The binder, an antibody Fv, is modelled against one face of ThiS, the small bacterial sulfur carrier protein of thiamine biosynthesis. The covered surface combines strand residues, a few loops and a flexible-looking glycine tail at the C-terminus. It mixes greasy patches with isolated charges, so a binder has to satisfy both. Every verdict on binding below comes from a computer's prediction of the interface, and the structures are computed as well; nothing here was measured.

Target, ThiS: MAQETSGELKLTVNGEMRRIAAGATIADLVESLGLNPQKVAVEHNAEIAPRSTLADVALADGDVLEIVHFVGGG

Starting binder, heavy chain then light chain: VH: QVQLQQPGAELVKPGASVKLSCKASGYTFTDSNMHWVKQRPGHGLEWIGEIDPEDGETNYNEKIQKKATLTADKSSSTAFMQLSSLTSEDSAVYYCARVDLTLLTLVWGAGTTVTVSS VL: DILLTQSPAILSVSPGERVSFSCRASQSVHSFLHWYQQRTNGSPRLLIKYTTESMSGIPSRFSGSGSGTDFTLSINSVESEDIANYYCQQIYSATLTFGSGTKLEIK

The predicted pose of the binder on its target:
């Protein structure tokens, strides 16, 4: 269906370009940064993404994310 | 229900040190960082720093003169802030505040009023 | 370093009036801005998180708006129990900062 769009997504994360595999979720992105999805707040395309939804929201090419990590806590 | 218990007041002499306590209850102490905030009379809220109670790792506000040393005791579920070399400018209310992992916001103690007076 | 400037320092109004509290950031904090109420002799109470999200139990007369560098807390009909200091807080940077505060007085 979207075979010609498969591959890598280009995202803006905290103001910097980052690539991730097509099909990745916000939670996958958070984990790829070495962060815990249970300890972040995420703004996805100018809207707060509820933490309970991060594993269910698929990323799209050109997405803009701001990720704030609560420092510490295991 | 009160989750962070702080003594109401401390009276100390200039040049001395004081160790302020913040006893946690009603949640798992080591799951979230403890923050400390200073409020002088007639001034706003000033973040002092935070501690990870699991491993004792600290992060301090680099824009203010360091007066504070943060520690935590897992066995008593208590966070501590030691203030050293006290002057009248250290007279303030000092709050502890923890990160609530459900809300990802701070939950505040009632604060300790420190009065530095000779 | 993100500086939060709140204006005015003091608001003096009659009961039932609409009031707005302004918070301006020296650089964008996106939507990562909170509003607190602090009554005399009380600890800070979180009213609004992430610019617009009211905390449970907060009266509906409180609302938040804005984004980036310009943020507003509004009370659409002030009540005497609203006498307090109001602070904005950004959580975008690792160094948490608070605004200077606005004191609300009721005539």
């Amino acid at each position: 269906m979207a075979q010609e769009t498969s591959g890598e997504l280009k995202l803006t994360v905290n103001g910097e370009m980052r690539r991730i595999a097509a099909g990745a979720t916000i939670a996958d992105l958070v984990e790829s940064l070495g962060l815990n999805p249970q300890k972040v707040a995420v703004e996805h395309n100018a809207e707060i993404a509820p933490r309970s939804t991060l594993a269910d929201v698929a990323l799209a090419d050109g997405d803009v994310l701001e990720i704030v990590h609560f420092v510490g806590g295991g | 229900q009160v989750q962070l218990q702080q003594p109401g007041a401390e009276l100390v002499k200039p040049g001395a040190s004081v160790k302020l306590s913040c006893k946690a209850s009603g949640y798992t102490f080591t799951d979230s960082n403890m923050h400390w905030v200073k409020q002088r009379p007639g001034h706003g809220l000033e973040w002092i720093g935070e501690i990870d109670p699991e491993d004792g790792e600290t992060n301090y506000n680099e824009k203010i003169q360091k007066k504070a040393t943060l520690t935590a005791d897992k066995s008593s579920s208590t966070a501590f802030m030691q203030l050293s070399s006290l002057t009248s400018e250290d007279s303030a209310v000092y709050y502890c505040a923890r990160v609530d992992l459900t809300l990802l916001t701070l939950v505040w103690g009632a604060g300790t009023t420190v009065t530095v007076s000779s | 370093d993100i500086l939060l400037t709140q204006s005015p320092a003091i608001l003096s109004v009659s009961p039932g009036e609409r009031v707005s509290f302004s918070c301006r950031a020296s650089q964008s904090v996106h939507s990562f801005l909170h509003w607190y109420q602090q009554r005399t002799n009380g600890s800070p109470r979180l009213l609004i998180k992430y610019t617009t999200e009211s905390m449970s139990g907060i009266p509906s007369r409180f609302s938040g708006s804005g984004s980036g560098t310009d943020f507003t807390l509004s009370i659409n009909s002030v009540e005497s129990e609203d006498i307090a200091n109001y602070y904005c807080q950004q959580i975008y940077s690792a160094t948490l900062t608070f605004g200077s505060g606005t004191k609300l007085e009721i005539k």

Numbering runs sequentially along each chain, and H: and L: mark the binder's heavy and light chains; residues without a prefix belong to the target. On the target, the strands contribute V40, A41, V42, E43, E66 and V68, and a short helix contributes R51. The loops add Q38, K39, A46, I48 and F70, then V71 and the glycines G72, G73 and G74. The acids E43 and E66 sit among apolar neighbours, while K39 and R51 offer positive charge.

## Variant 1: H:N33G/L:Y92W

The first variant changed two loops of the starting design. H:N33, in CDR-H1, became glycine, giving up its whole side chain. L:Y92, in CDR-L3, became tryptophan, a larger aromatic without tyrosine's hydroxyl. The starting model had not settled into a trustworthy pose, so no contacts could be assigned to either old residue.

Predicted affinity fell, and the starting design stayed as the template. The new model was no easier to read, so the contacts could not say which edit was responsible.

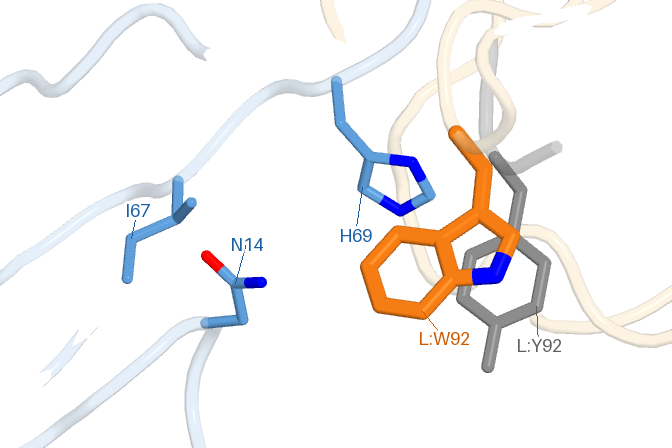
L:Y92W in close-up, the old binder laid onto the new pose, with the old side chain gray, the new one orange and target residues N14, I67 and H69 blue. In every panel, a dashed line is a polar contact in that particular model; the text follows the consensus of the predictions, so the two can differ.

## Variant 2: H:N33G

Here the CDR-H1 edit was made alone on the starting design, with L:Y92 left as tyrosine. As before, the old asparagine had no contacts that could be read with confidence.

This variant outperformed the template in silico and replaced it. H:G33 now lightly touched V71, G72 and G73. A likely reason is size: with no side chain, glycine can sit close to the target's tail. The comparison with the previous variant also suggests that tryptophan at L:92 had been the harmful half of that pair.

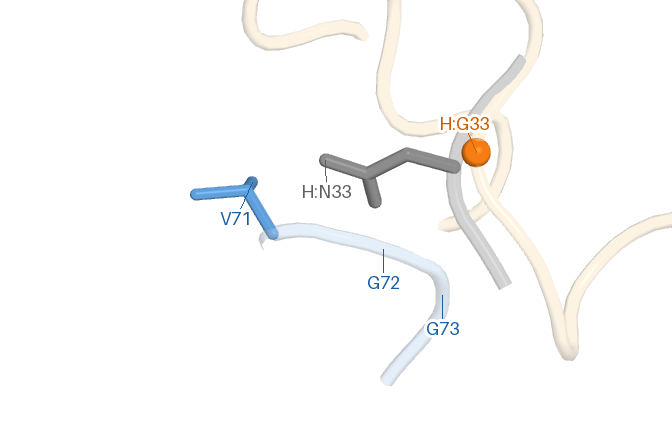
H:N33G in close-up, with target residues V71, G72 and G73.

## Variant 3: L:F32Y

L:F32 lies in CDR-L1. In the template its ring packed against A41, E43, E66 and V68, in the middle of the strand surface. The edit to tyrosine kept the ring and added one hydroxyl.

The modelled interaction became much weaker, and the template was kept. The confident pose was lost too, so there were no new contacts to compare. The added polar group may have been poorly tolerated where the ring met A41 and V68, but this model could not show how.

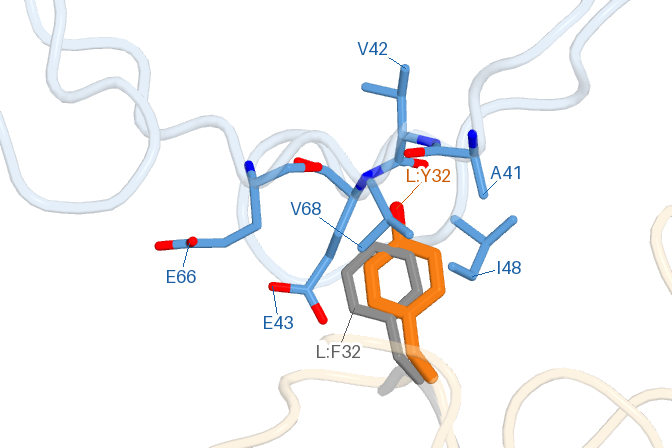
L:F32Y in close-up, the variant laid onto the earlier design's pose, with target residues A41, V42, E43, I48, E66 and V68.

## Variant 4: H:D55N/H:T102D

Two heavy-chain loops changed together. H:D55, in CDR-H2, had no steady contact with the target; asparagine removed its negative charge. H:T102, in CDR-H3, held R51 through a hydrogen bond from its own backbone; aspartate put an acid there.

Predicted affinity increased, and the double variant became the template. H:D102 formed a salt bridge with R51, packed against it, and used its side chain to hydrogen-bond to R51's backbone. H:N55 made only light contact with K39. The pose also shifted: H:E50 gained hydrogen bonds to the backbones of V71 and G72, and H:D52 gained a salt bridge with K39, while H:L104 lost its packing on R51 and F70. Opposite charges at H:102 and R51 probably helped, but the edits came together and their shares cannot be separated.

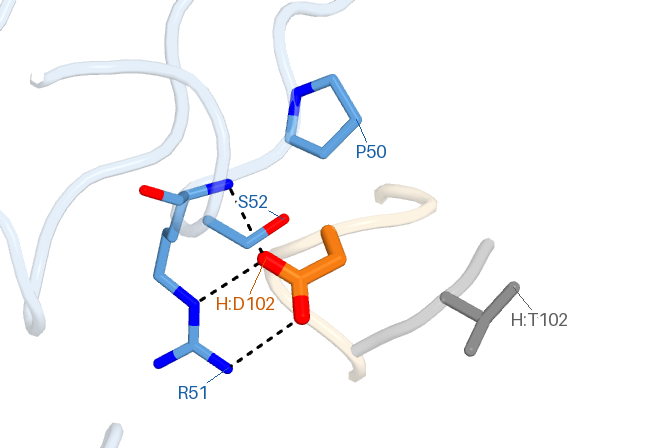
H:T102D in close-up, the old binder laid onto the new pose, with target residues P50, R51 and S52.

## Variant 5: H:D102E/L:A94I

H:D102, with its salt bridge, packing and side-chain hydrogen bond at R51, became glutamate, which has the same charge on a longer side chain. In CDR-L3, L:A94, which packed on F70, became the bulkier isoleucine.

The pair was expected to hurt binding, and the template stood. H:E102 kept only a slight touch on R51, and L:I94 had no steady contact at all. The pose moved again, costing H:E50 its hydrogen bonds to V71 and G72. Keeping the charge was evidently not enough to keep the contacts; the longer side chain may have fitted R51 less well, though the isoleucine could equally have contributed to the loss.

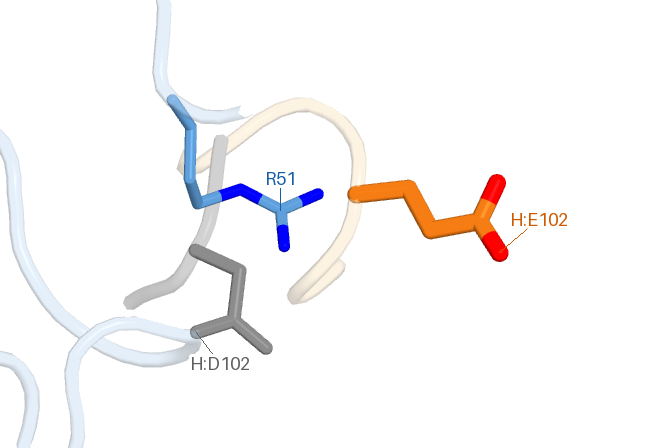
H:D102E in close-up, the old binder laid onto the new pose, with target residue R51.

## Variant 6: H:D52E/H:E57K

Both edits fell in CDR-H2, where two acids converged on K39. H:D52 formed a salt bridge with it and packed on V71 and G72; H:E57 formed another and packed on V71. The variant lengthened the first acid to glutamate and reversed the charge of the second with lysine.

It underperformed the template in silico and was set aside. H:E52 kept its salt bridge but lost its packing, while H:K57 only grazed V71 and G72. H:E54 picked up a salt bridge with K39, yet this did not rescue the prediction. Placing a lysine near K39 sets like charges against each other, a plausible part of the loss, but the two edits were not tested apart.

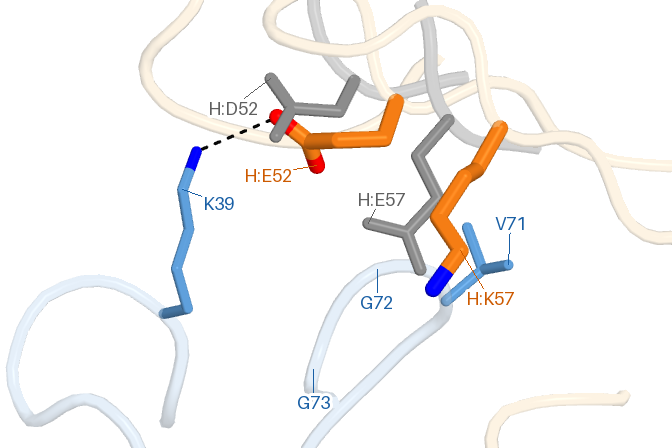
H:D52E and H:E57K in close-up, with target residues K39, V71, G72 and G73.

## Variant 7: L:L96H

L:L96, in CDR-L3, made only slight contact with F70. The edit replaced this aliphatic side chain with histidine, which is aromatic and more polar.

Predicted affinity rose, and L:H96 was carried into the template. The histidine now packed properly on F70, as might be expected when one aromatic ring meets another. Elsewhere, L:S31 gained hydrogen bonds to E43 from both its backbone and side chain, and packed on I48. H:E50 lost its hydrogen bonds to V71 and G72, so the improvement came with a trade in contacts.

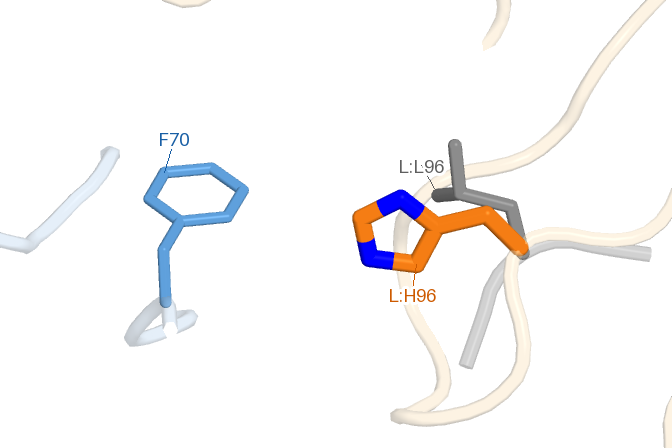
L:L96H in close-up, with target residue F70.

## Variant 8: H:G33D

This variant returned to CDR-H1, where H:G33 lightly touched V71, G72 and G73. Aspartate gave the position a side chain again, this time a charged one.

The modelled interaction got weaker, and glycine was retained. H:D33 packed on V71 but no longer touched G72 or G73. More contact with one residue did not make a better interface; the likely reason is that a side chain here takes up the room that lets the loop approach the glycine tail.

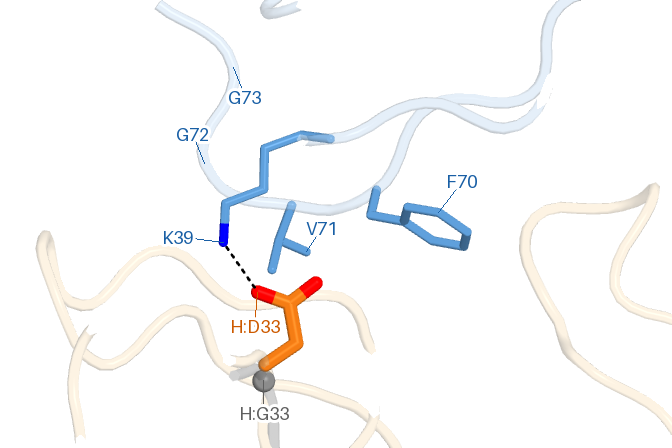
H:G33D in close-up, with target residues K39, F70, V71, G72 and G73.

## Variant 9: L:Y92K

L:Y92, in CDR-L3, did two jobs in the template: it hydrogen-bonded to E66 and packed on V68. Lysine offered a positive charge near that glutamate but no aromatic ring.

Predicted affinity decreased, so tyrosine stayed. L:K92 made only faint contact with E66 and V68, and no salt bridge appeared. H:T30 gained a backbone-to-backbone hydrogen bond with G73, which did not make up the difference. Lysine probably failed because it could not replace the tyrosine's ring against V68, whatever its charge promised at E66.

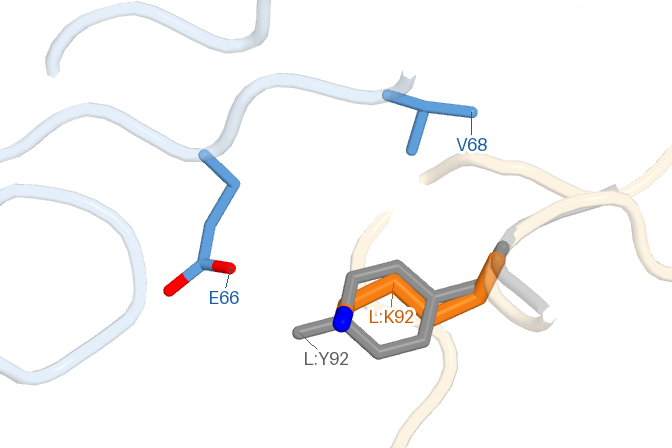
L:Y92K in close-up, with target residues E66 and V68.

## Variant 10: H:D31L

H:D31 sits in CDR-H1 and had no steady contact with the target. Leucine exchanged its charge for a greasy side chain.

The prediction was essentially unchanged, and the template was not replaced. H:L31 lightly touched K39 and the three tail glycines, G72, G73 and G74. H:T30 and H:D52 each gained a hydrogen bond to G73, and H:V99 packed on F70. These additions brought no predicted gain, a reminder that a longer list of contacts is not the same as a stronger interface.

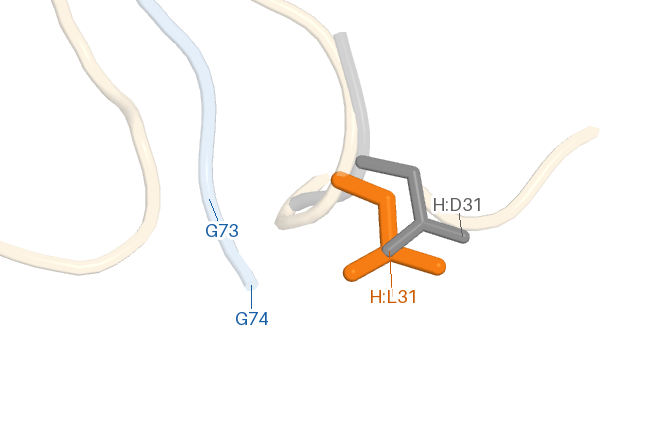
H:D31L in close-up, the old binder laid onto the new pose, with target residues G73 and G74.

## Variant 11: H:L104I

H:L104, in CDR-H3, packed on F70. Isoleucine has the same atoms as leucine but branches closer to the backbone, so the edit altered shape while preserving greasiness.

The variant outperformed the template in silico and took its place. Oddly, H:I104 had no steady contact with the target, so the contact on F70 had been lost. The contacts do not explain the gain; an effect on the shape of the loop is possible but was not shown.

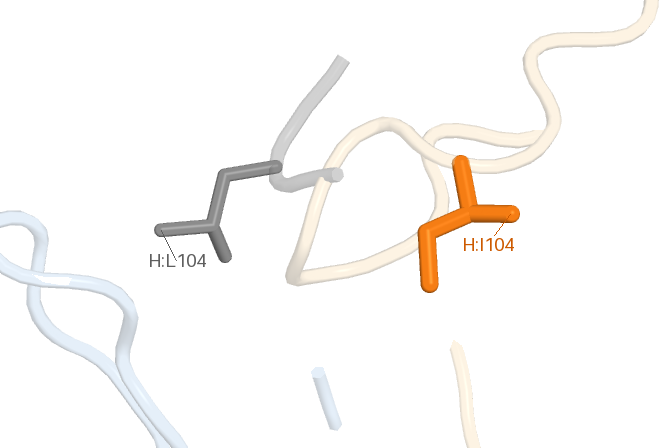
H:L104I in close-up, the old binder laid onto the new pose, with no target residue close enough to be drawn.

## Variant 12: L:Y50D

L:Y50, the CDR-L2 contact, packed its ring on A41 and I48. Aspartate substituted a small, negatively charged side chain.

Predicted affinity fell sharply, and tyrosine was kept. The confident pose disappeared as well, leaving no new contacts to read. The loss fits the chemistry: an acid cannot replace a broad ring against two apolar residues.

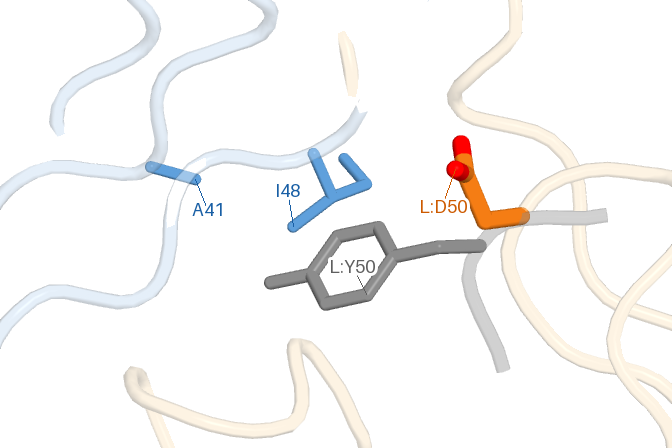
L:Y50D in close-up, with target residues A41 and I48.

## Variant 13: H:G33T/H:I51V

H:G33, now touching G72 and G73 lightly, became threonine. In CDR-H2, H:I51, which made slight contact with V71, became valine, a trim of one carbon.

Together the edits were expected to hurt badly, and neither was adopted. H:T33 touched V71 instead of the glycines, while H:V51 kept the same slight contact as before. H:E57 gained a hydrogen bond to the backbone of G72 but lost its packing on V71, and H:D52 lost its packing on G72. Bulk at H:33 is the likelier problem, given the aspartate result, but the valine was never tried alone.

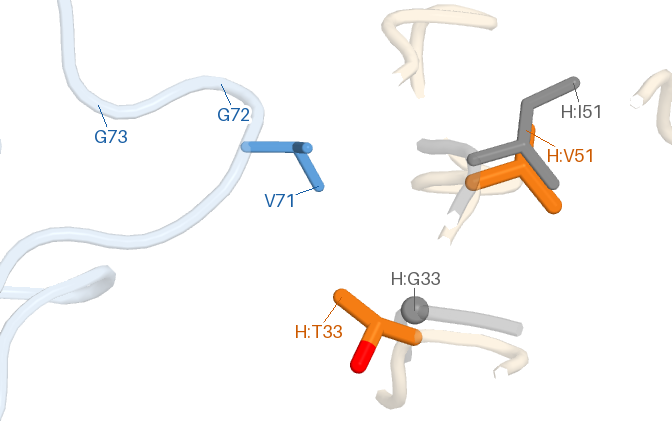
H:G33T and H:I51V in close-up, with target residues V71, G72 and G73.

## Variant 14: L:F32Y

The CDR-L1 edit was tried again, now on a much-changed template. L:F32 packed on A41, E43, I48, E66 and V68, and tyrosine once more added a hydroxyl to the ring.

The modelled interaction again weakened greatly, and phenylalanine remained. This time the pose could be read. L:Y32 packed on most of the same residues and hydrogen-bonded to the backbones of A41, E43 and E66, while L:H30 lost its hydrogen bond to E66. The new hydrogen bonds evidently did not pay for the change. A polar group may simply suit this largely apolar contact poorly, though the contacts alone do not account for so large a drop.

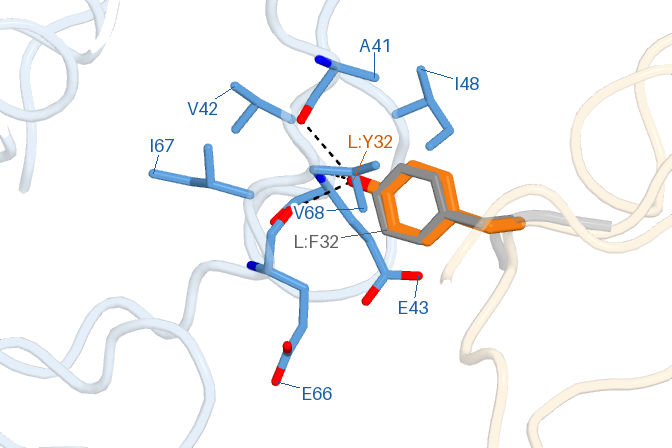
L:F32Y in close-up, with target residues A41, V42, E43, I48, E66, I67 and V68.

## Variant 15: H:T105P

H:T105, near the end of CDR-H3, had no steady contact with the target. Proline replaced a polar side chain with a ring that restricts the backbone.

Predicted affinity increased, and the edit joined the template. H:P105 did not contact the target either, so any benefit must be indirect. A stiffer loop is one possibility, but the contacts do not establish it.

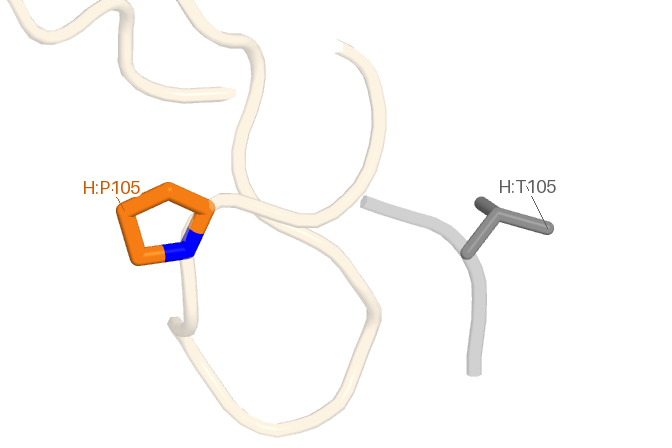
H:T105P in close-up, the old binder laid onto the new pose, with no target residue close enough to be drawn.

## The final design

The last template was the best design overall, with a far stronger predicted interaction than the starting design and a confident modelled interface. It carried H:N33G, H:D55N, H:T102D, H:L104I, H:T105P and L:L96H.

Final binder, heavy chain then light chain: VH: QVQLQQPGAELVKPGASVKLSCKASGYTFTDSGMHWVKQRPGHGLEWIGEIDPENGETNYNEKIQKKATLTADKSSSTAFMQLSSLTSEDSAVYYCARVDLDLIPLVWGAGTTVTVSS VL: DILLTQSPAILSVSPGERVSFSCRASQSVHSFLHWYQQRTNGSPRLLIKYTTESMSGIPSRFSGSGSGTDFTLSINSVESEDIANYYCQQIYSATHTFGSGTKLEIK

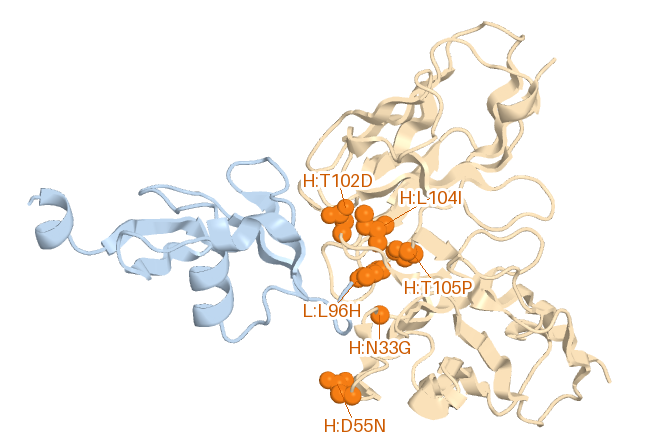
The whole final complex, with the target pale blue, the binder pale orange and the side chains that differ from the start shown as orange spheres.

## What this target wants from a binder

The predictions favor a light chain that lays aromatic rings on the strand surface. L:32 should be phenylalanine, packed among A41, E43, I48, E66 and V68; tyrosine failed there twice. L:50 needs a broad ring such as tyrosine against A41 and I48, not an acid. L:92 favors tyrosine, which combines packing on V68 with a hydrogen bond to E66; lysine lost most of that, and tryptophan also appeared unfavorable. At L:96, histidine was preferred to leucine for packing on F70.

On the heavy chain, H:33 favors glycine, which in the final model shared a backbone-to-backbone hydrogen bond with G73. Asparagine and aspartate did worse, as did threonine in a paired variant. In CDR-H2, acids suit the ground around K39: H:D52 kept its salt bridge there and H:E57 packed on V71. Altering both together hurt, so a lysine at H:57 is best avoided, with the caution that it was never tested alone.

The lesson at R51 is less settled. Aspartate at H:102 arrived in a successful pair, and glutamate in an unsuccessful one, but in the final model the steady hold on R51 came from the backbone of H:L101. Isoleucine at H:104 and proline at H:105 were both favored without touching the target, so CDR-H3 positions outside the contact surface still deserve attention. H:31 tolerated either aspartate or leucine. Overall, the predictions favor well-placed rings, acids near K39 and an uncrowded approach to the glycine tail over simply adding contacts.